The binder covered a surface made largely of two stretches of its target, a cupredoxin-like domain-containing protein from Actinomycetes. One was a loop of glycines, methionines and a tyrosine. The other brought a glycine, a cysteine, an arginine and a serine alongside a neighbouring strand.

Target sequence: MALELAGSPWAASRVAQTVGFSGAPADVAAATVVGGQQMAVITARTGSYSPENVQVRSGVPTTLVVQSVGAQGCVRSFVIRGEQKVLPVHGETRVELGVLQPGRLDYACGMGMYTGVITIV

Starting minibinder, 65 residues: QSRKEEEKEERLKLMIDEAIELLRYFYREAGGNFENFLKMKGEERRKFIRYLRNFLIRFYNFLSD

In silico complex, binder last:
């Protein structure tokens, strides 16, 4: 649903018809907390990680889920906190971040060409 | 053993893809022109050098294993 006053759609026009009412706008991923565990989701595609900003709560054990959707190139060399993981072309990679302090946690591809941030509040 | 070789081969293919991606990106930023690529200055040059250095370090470490 384009009824959200979300920022700019990526394509020239988005389907504004009756679309699913996701809990997050296209430019911001919402972390979810279930049973005292927090899950944040990002998507890796050729040339990008999205969303570029993910907000999570501090003080909650946190898992980052990286969903690969046709990911090729540098994005597959996923680096966070100095550790590199090779992402699949398609599929899911779970990264256990543990309990985070308020601040920011940057991630990037191996060369640093594509980046994103986890904002911890 | 053969799983380990497959992982090493996949990492090599990925690094080759990264190198191609790096060169294509900066050549395109230079307008597909060799002379413009040679004249690259300032922030764009620093970005190129930074990405290339990161790649080379990772590739060297891979080959040294």
């Amino acid at each position: 649903m384009a009824l959200e006053l979300a920022g700019s759609p990526w394509a020239a026009s988005r389907v504004a018809q009756t679309v699913g009412f996701s809990g997050a706008p296209a430019d911001v991923a919402a972390a979810t907390v279930v049973g005292g565990q927090q899950m944040a989701v990002i998507t890796a595609r050729t040339g990008s990680y999205s969303p570029e900003n993910v907000q999570v709560r501090s003080g909650v054990p946190t898992t980052l889920v990286v969903q690969s959707v046709g990911a090729q190139g540098c994005v597959r060399s996923f680096v966070i906190r100095g550790e590199q993981k090779v992402l699949p072309v398609h599929g899911e990679t779970r990264v256990e971040l543990g309990v985070l302090q308020p601040g920011r946690l940057d991630y990037a591809c191996g060369m640093g060409m594509y980046t994103g941030v986890i904002t911890i509040v | 053993q053969s799983r380990k070789e497959e992982e090493k081969e996949e990492r090599l293919k990925l690094m080759i893809d990264e190198a191609i991606e790096l060169l294509r990106y900066f050549y395109r930023e230079a307008g597909g022109n060799f002379e413009n690529f040679l004249k690259m200055k300032g922030e764009e040059r620093r970005k190129f050098i930074r990405y290339l250095r990161n790649f080379l370090i990772r590739f060297y470490n891979f080959l040294s294993d």

All structures and binding changes described here were predicted by computation, and none was observed experimentally.

On binder helix 1, E10 formed a salt bridge with target R76, while L14, E18, E21, L22 and Y25 spanned the surface from target V86 to M113. Binder helix 3 set Y51, N54, F55 and R58 against the target's G110–Y114 loop. Each candidate was made from, and compared with, the best design so far, called the incumbent.

## Candidate 1: F55->M

F55->M, in binder helix 3, was predicted to be severely damaging. The phenylalanine had rested against target M111, and with methionine no reliable bound arrangement emerged. Both side chains are hydrophobic, so the broad, rigid ring probably offered something a flexible chain could not.

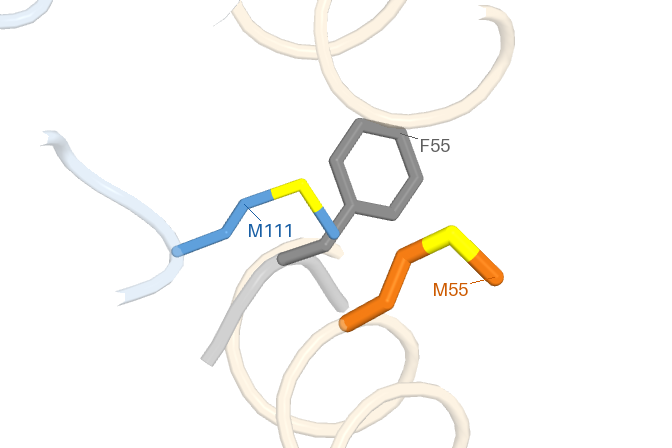
F55->M beside target M111, with the old side chain in gray, the new one in orange and target residues in blue. Throughout, dashed lines are the polar contacts of just the one model drawn; the text counts only contacts that most of the models share.

## Candidate 2: L14->Y

With L14->Y in helix 1, the candidate was expected to be a much weaker binder. Leucine had nestled among target G73, R76 and V86, whereas the tyrosine variant could not be placed with confidence. A long, hydroxyl-tipped ring may have been too bulky for that space.

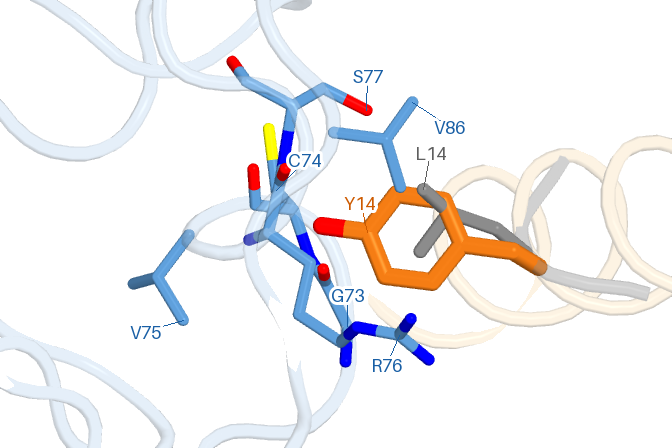
L14->Y, laid onto the earlier design's pose, near target G73, R76, S77 and V86.

## Candidate 3: R58->S

The helix 3 mutation R58->S was predicted to be advantageous. Arginine had hydrogen-bonded to target S77 and Q84 and lain against G110. Serine made no persistent contact, although binder E21 gained packing against target M113. Confining a long, charged side chain may have cost more than its hydrogen bonds returned. This candidate became the incumbent.

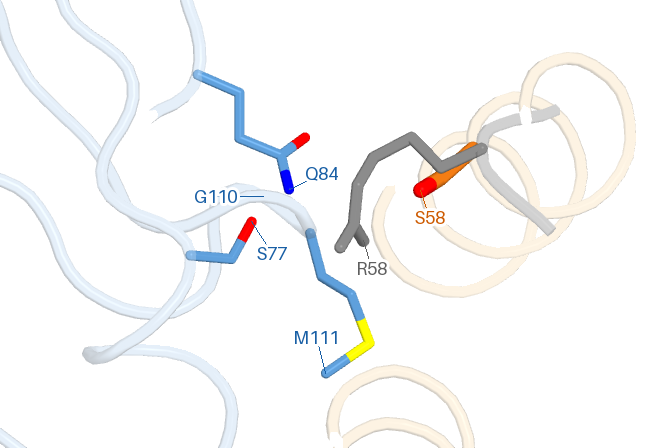
R58->S with target S77, Q84, G110 and M111.

## Candidate 4: E21->N

The modelled interface deteriorated sharply with E21->N. From helix 1, the glutamate had hydrogen-bonded to the target's C74 backbone and to Y114, while packing against M113 and Y114. The variant had no dependable pose. Asparagine is shorter and uncharged, and plausibly could not bridge the two target stretches.

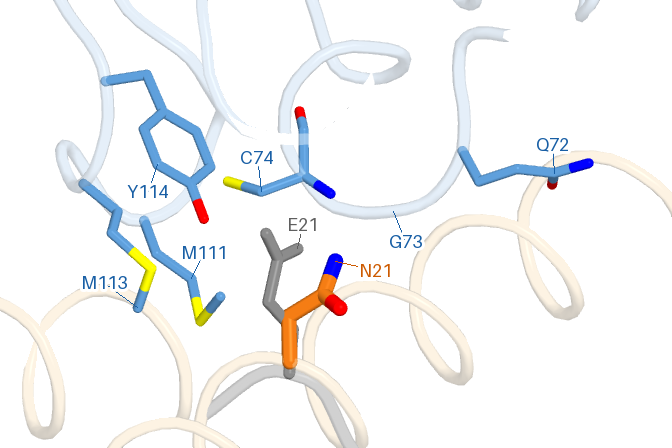
E21->N, superposed on the earlier pose, near target C74, M113 and Y114.

## Candidate 5: R11->H, E18->R, E21->S

Together, R11->H, E18->R and E21->S in helix 1 were predicted to be highly deleterious. Binder R11 had made no stable contact, E18 had lain against target C74 and M111, and E21 had linked target C74 and Y114. No convincing complex was obtained. Shortening E21 was a reasonable suspect given the preceding candidate, but its effect could not be separated from the charge reversal or the histidine.

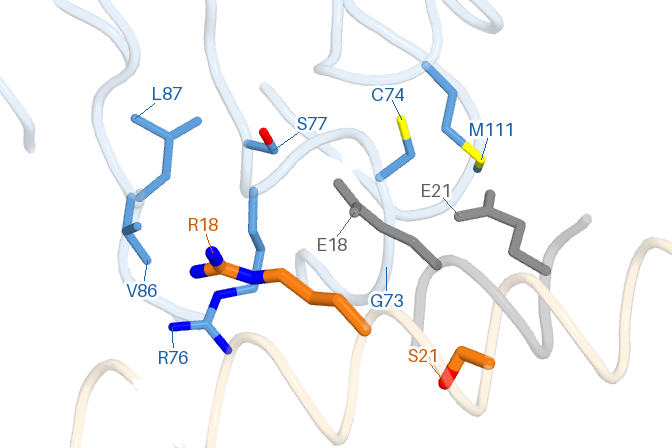
E18->R and E21->S, laid onto the earlier pose, near target C74, R76, S77 and M111.

## Candidate 6: R11->P

R11->P was expected to give a far weaker binder. Although the arginine had no steady partner on the target, the variant's placement became uncertain. Lost contacts did not explain this. Proline lacks the backbone hydrogen needed for helical bonding, and may have distorted helix 1 between binder E10 and L14.

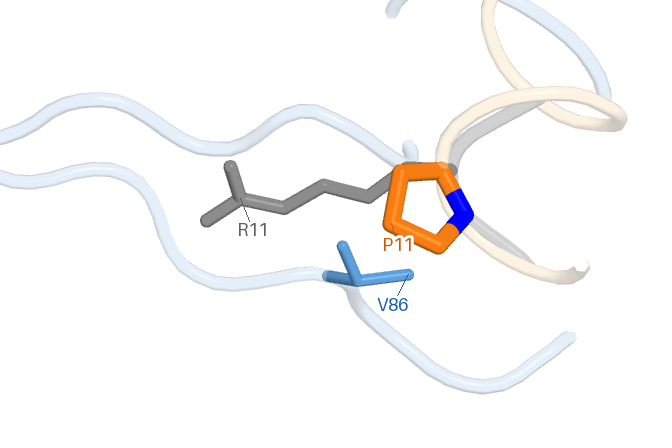
R11->P with target V86.

## Candidate 7: E18->W

The prediction for E18->W was damaging. Tryptophan kept the glutamate's packing against target C74 and M111 and also reached S77 and G110, but binder L14 lost touch with target G73. The large indole may have won its contacts by disturbing the fit of helix 1 a turn away.

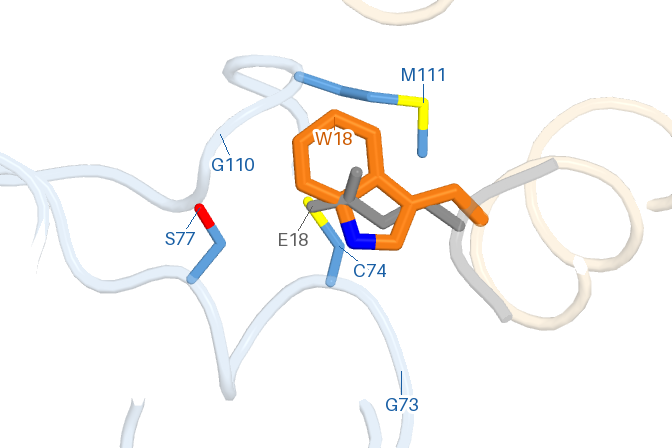
E18->W among target G73, C74, S77, G110 and M111.

## Candidate 8: S58->G

S58->G was predicted to be neutral. Serine had held no lasting contact, glycine only grazed target W10, and binder L14 lost its packing against target G73. The serine side chain therefore seemed to add little, suggesting that its earlier benefit came from removing arginine. The incumbent kept S58.

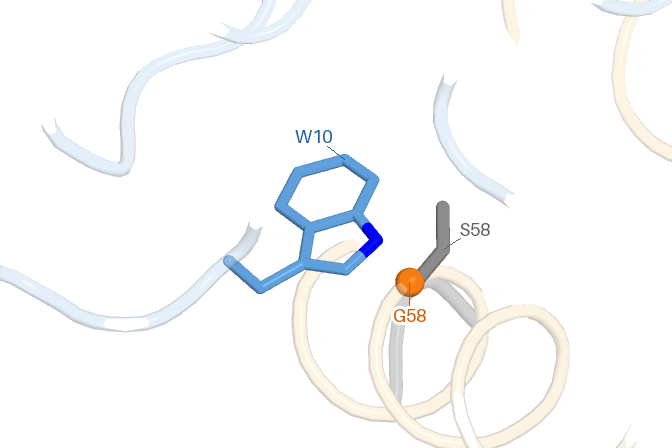
S58->G near target W10, with the old binder laid onto the new pose.

## Candidate 9: L14->R

A much weaker binder was expected from L14->R. In the incumbent, leucine lay against target G73, R76, S77 and V86, and arginine left no trustworthy pose. A positive charge beside target R76, combined with the loss of compact hydrophobic packing, was a likely cause.

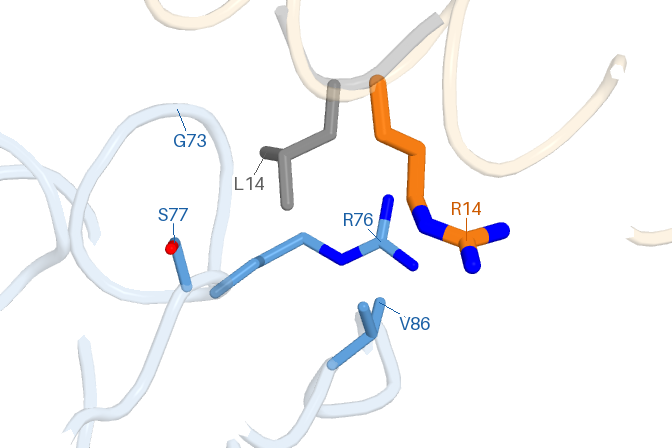
L14->R, superposed on the earlier pose, with target G73, R76, S77 and V86.

## Candidate 10: E18->M

With E18->M, the modelled interface improved. Methionine retained the packing against target C74 and M111 and extended it to S77 and G110. Tryptophan had reached the same residues, but methionine did so without costing a contact elsewhere. A flexible, nonpolar chain apparently suited this patch better than a carboxylate or a bulky ring. M18 joined S58 in the incumbent.

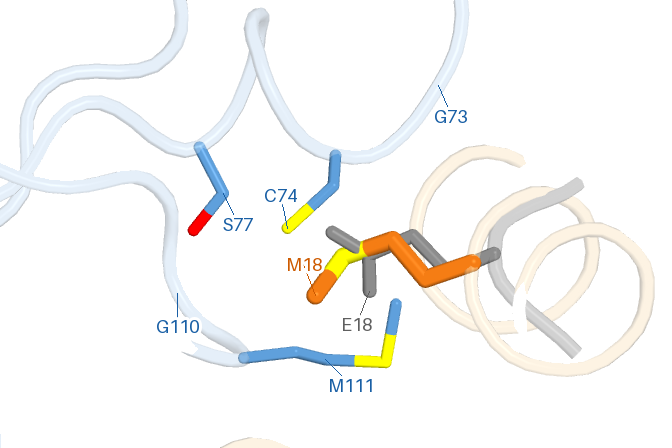
E18->M near target C74, S77, G110 and M111, with the old binder laid onto the new pose.

## Candidate 11: K4->R

K4->R, near the start of helix 1, was predicted to be tolerated, with essentially no change. Neither side chain engaged the target consistently, and the positive charge was conserved. The mutation was not carried forward.

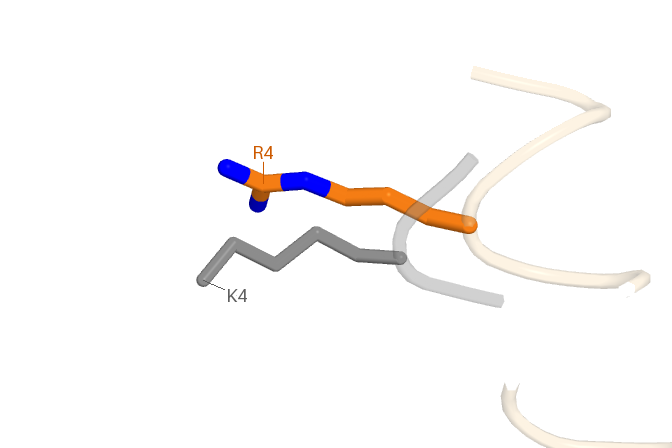
K4->R, with no target residue close enough to be drawn.

## Candidate 12: G42->E

The modelled interface was about as good after G42->E as before. This helix 3 position lay away from the target, and neither glycine nor glutamate formed a lasting contact. The incumbent stayed in place.

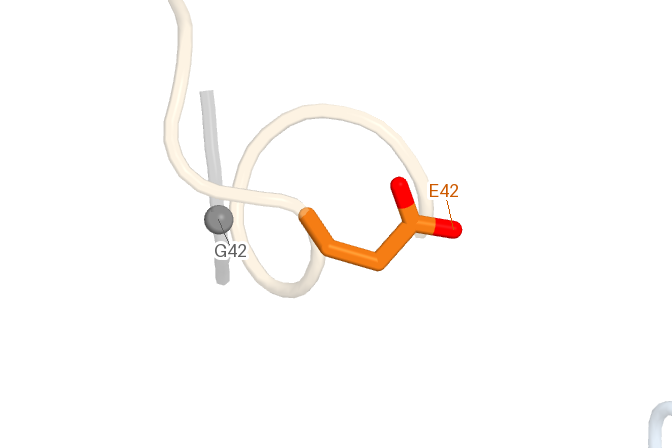
G42->E, with no target residue near enough to show.

## Candidate 13: R11->L, L14->E, E21->G

Combining R11->L, L14->E and E21->G was predicted to be strongly deleterious. Binder R11 had only brushed target V86, but L14 had packed against target G73, R76, S77 and V86, and E21 had hydrogen-bonded to target C74 and Y114. The variant could not be positioned reliably. Charging position 14 or stripping the side chain from 21 could each have accounted for this, though no mutation was isolated.

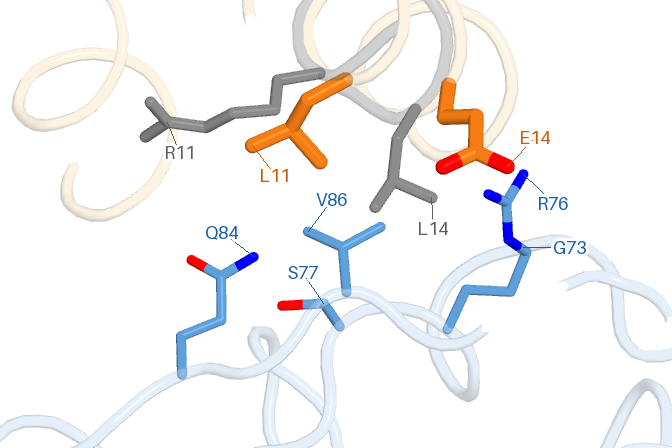
L14->E and R11->L, laid onto the earlier pose, near target G73, R76, S77, Q84 and V86.

## Candidate 14: Y51->T

Y51->T, in helix 3, made the modelled interface deteriorate greatly. Tyrosine had covered target M111, G112 and M113, whereas threonine only skimmed the methionines. Binder S58 gained a hydrogen bond to the target's G110 backbone and binder F62 met target Q84, but these did not compensate. The loop seemed to need a broad side chain lying across it.

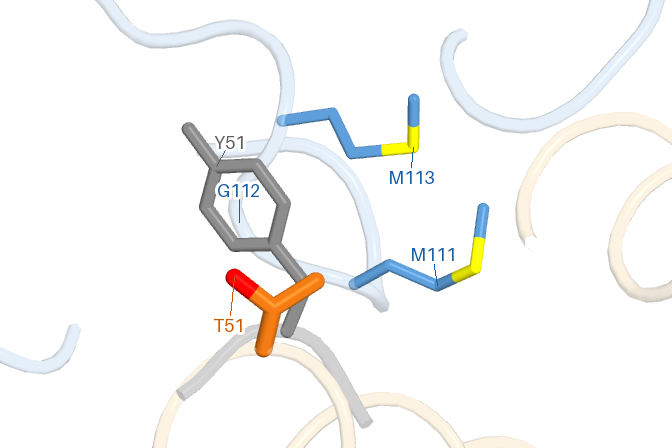
Y51->T against target M111, G112 and M113.

## Candidate 15: M18->G

The M18->G candidate was expected to be a far weaker binder. Methionine had occupied the space between target C74, S77, G110 and M111, and without it no credible pose was found. Glycine probably left a gap there, and may also have loosened helix 1.

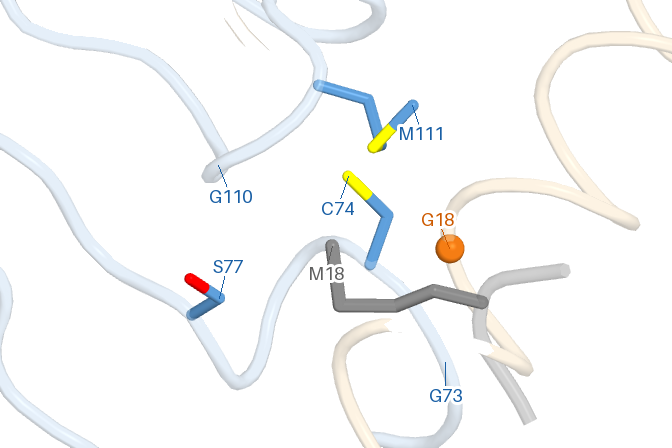
M18->G with target G73, C74, S77, G110 and M111.

## Candidate 16: M18->L, L22->G, S58->D

M18->L, L22->G and S58->D were jointly predicted to be very damaging. Binder M18 and L22 had both pressed on target M111, while S58 had lightly touched target G110. The variant's binding geometry was unresolved. Removing L22 may have opened the packing around target M111, but the branched leucine at 18 or the new charge at 58 could also have contributed.

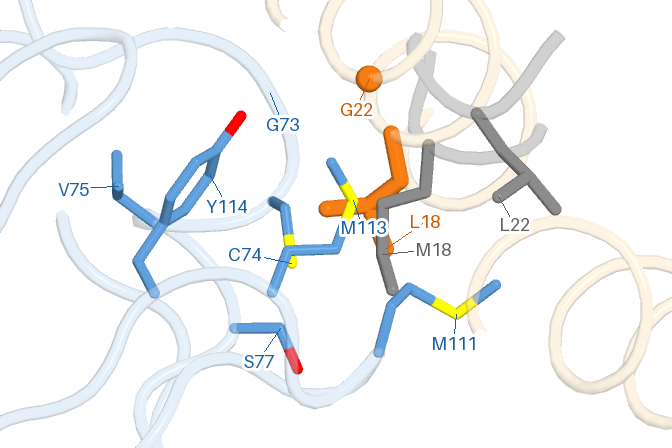
M18->L and L22->G near target C74, S77, M111, M113 and Y114.

## Candidate 17: L14->I, G42->E, S58->F

The combination of L14->I, G42->E and S58->F was predicted to be beneficial. Of leucine's target partners, isoleucine kept only R76. Binder E42 had no steady contact, and F58 just grazed target S77. Elsewhere, binder D17 gained packing against target G73, and E21 against target G73 and C74, while M18 lost target S77 and E21 lost target M113.

Helix 1 may have settled differently against the target, though the contacts gave no clear explanation. G42->E alone had been predicted to be neutral, making the other mutations likelier contributors, but neither was tested separately. All three were carried forward.

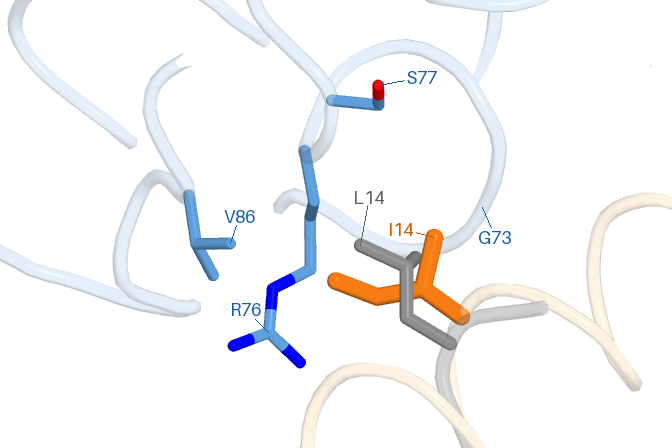
L14->I with target G73, R76, S77 and V86.

## The resulting design and the target's preferences

Candidate 17 was the best overall, and was expected to be a much stronger binder than the starting design. It differed from the start by L14->I, E18->M, G42->E and R58->F.

Final sequence: QSRKEEEKEERLKIMIDMAIELLRYFYREAGGNFENFLKMKEEERRKFIRYLRNFLIFFYNFLSD

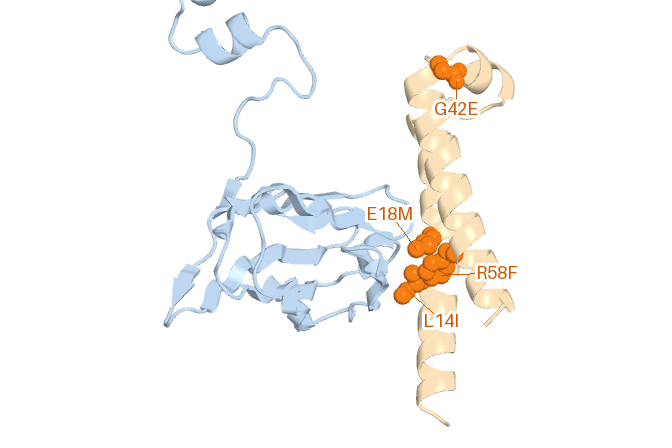
The whole final complex, with the target in pale blue, the binder in pale orange and side chains that differ from the start as orange spheres.

The predictions favored hydrophobic cover over the target's M111–M113 segment, with aromatic rings at binder positions 51 and 55 and a flexible, nonpolar methionine at 18. Binder L22, Y25 and N54 completed that cover, with N54 hydrogen-bonding to the target's M111 backbone, though none was mutated alone. The predictions also favored glutamate at binder position 21, linking the target's C74 backbone to Y114, and a medium-sized aliphatic residue at 14, beside target R76. The salt bridge from binder E10 to that arginine persisted but was never tested.

Binder position 58 accepted serine, glycine and, alongside other mutations, phenylalanine, so an uncharged residue looked preferable to arginine. The outlying positions 4 and 42 tolerated the mutations tried. In the binder, the predictions argued against tyrosine or arginine at 14, glycine or tryptophan at 18, a shorter, uncharged side chain at 21, loss of the ring at 51 or 55, and proline within helix 1, even at a position that hardly met the target.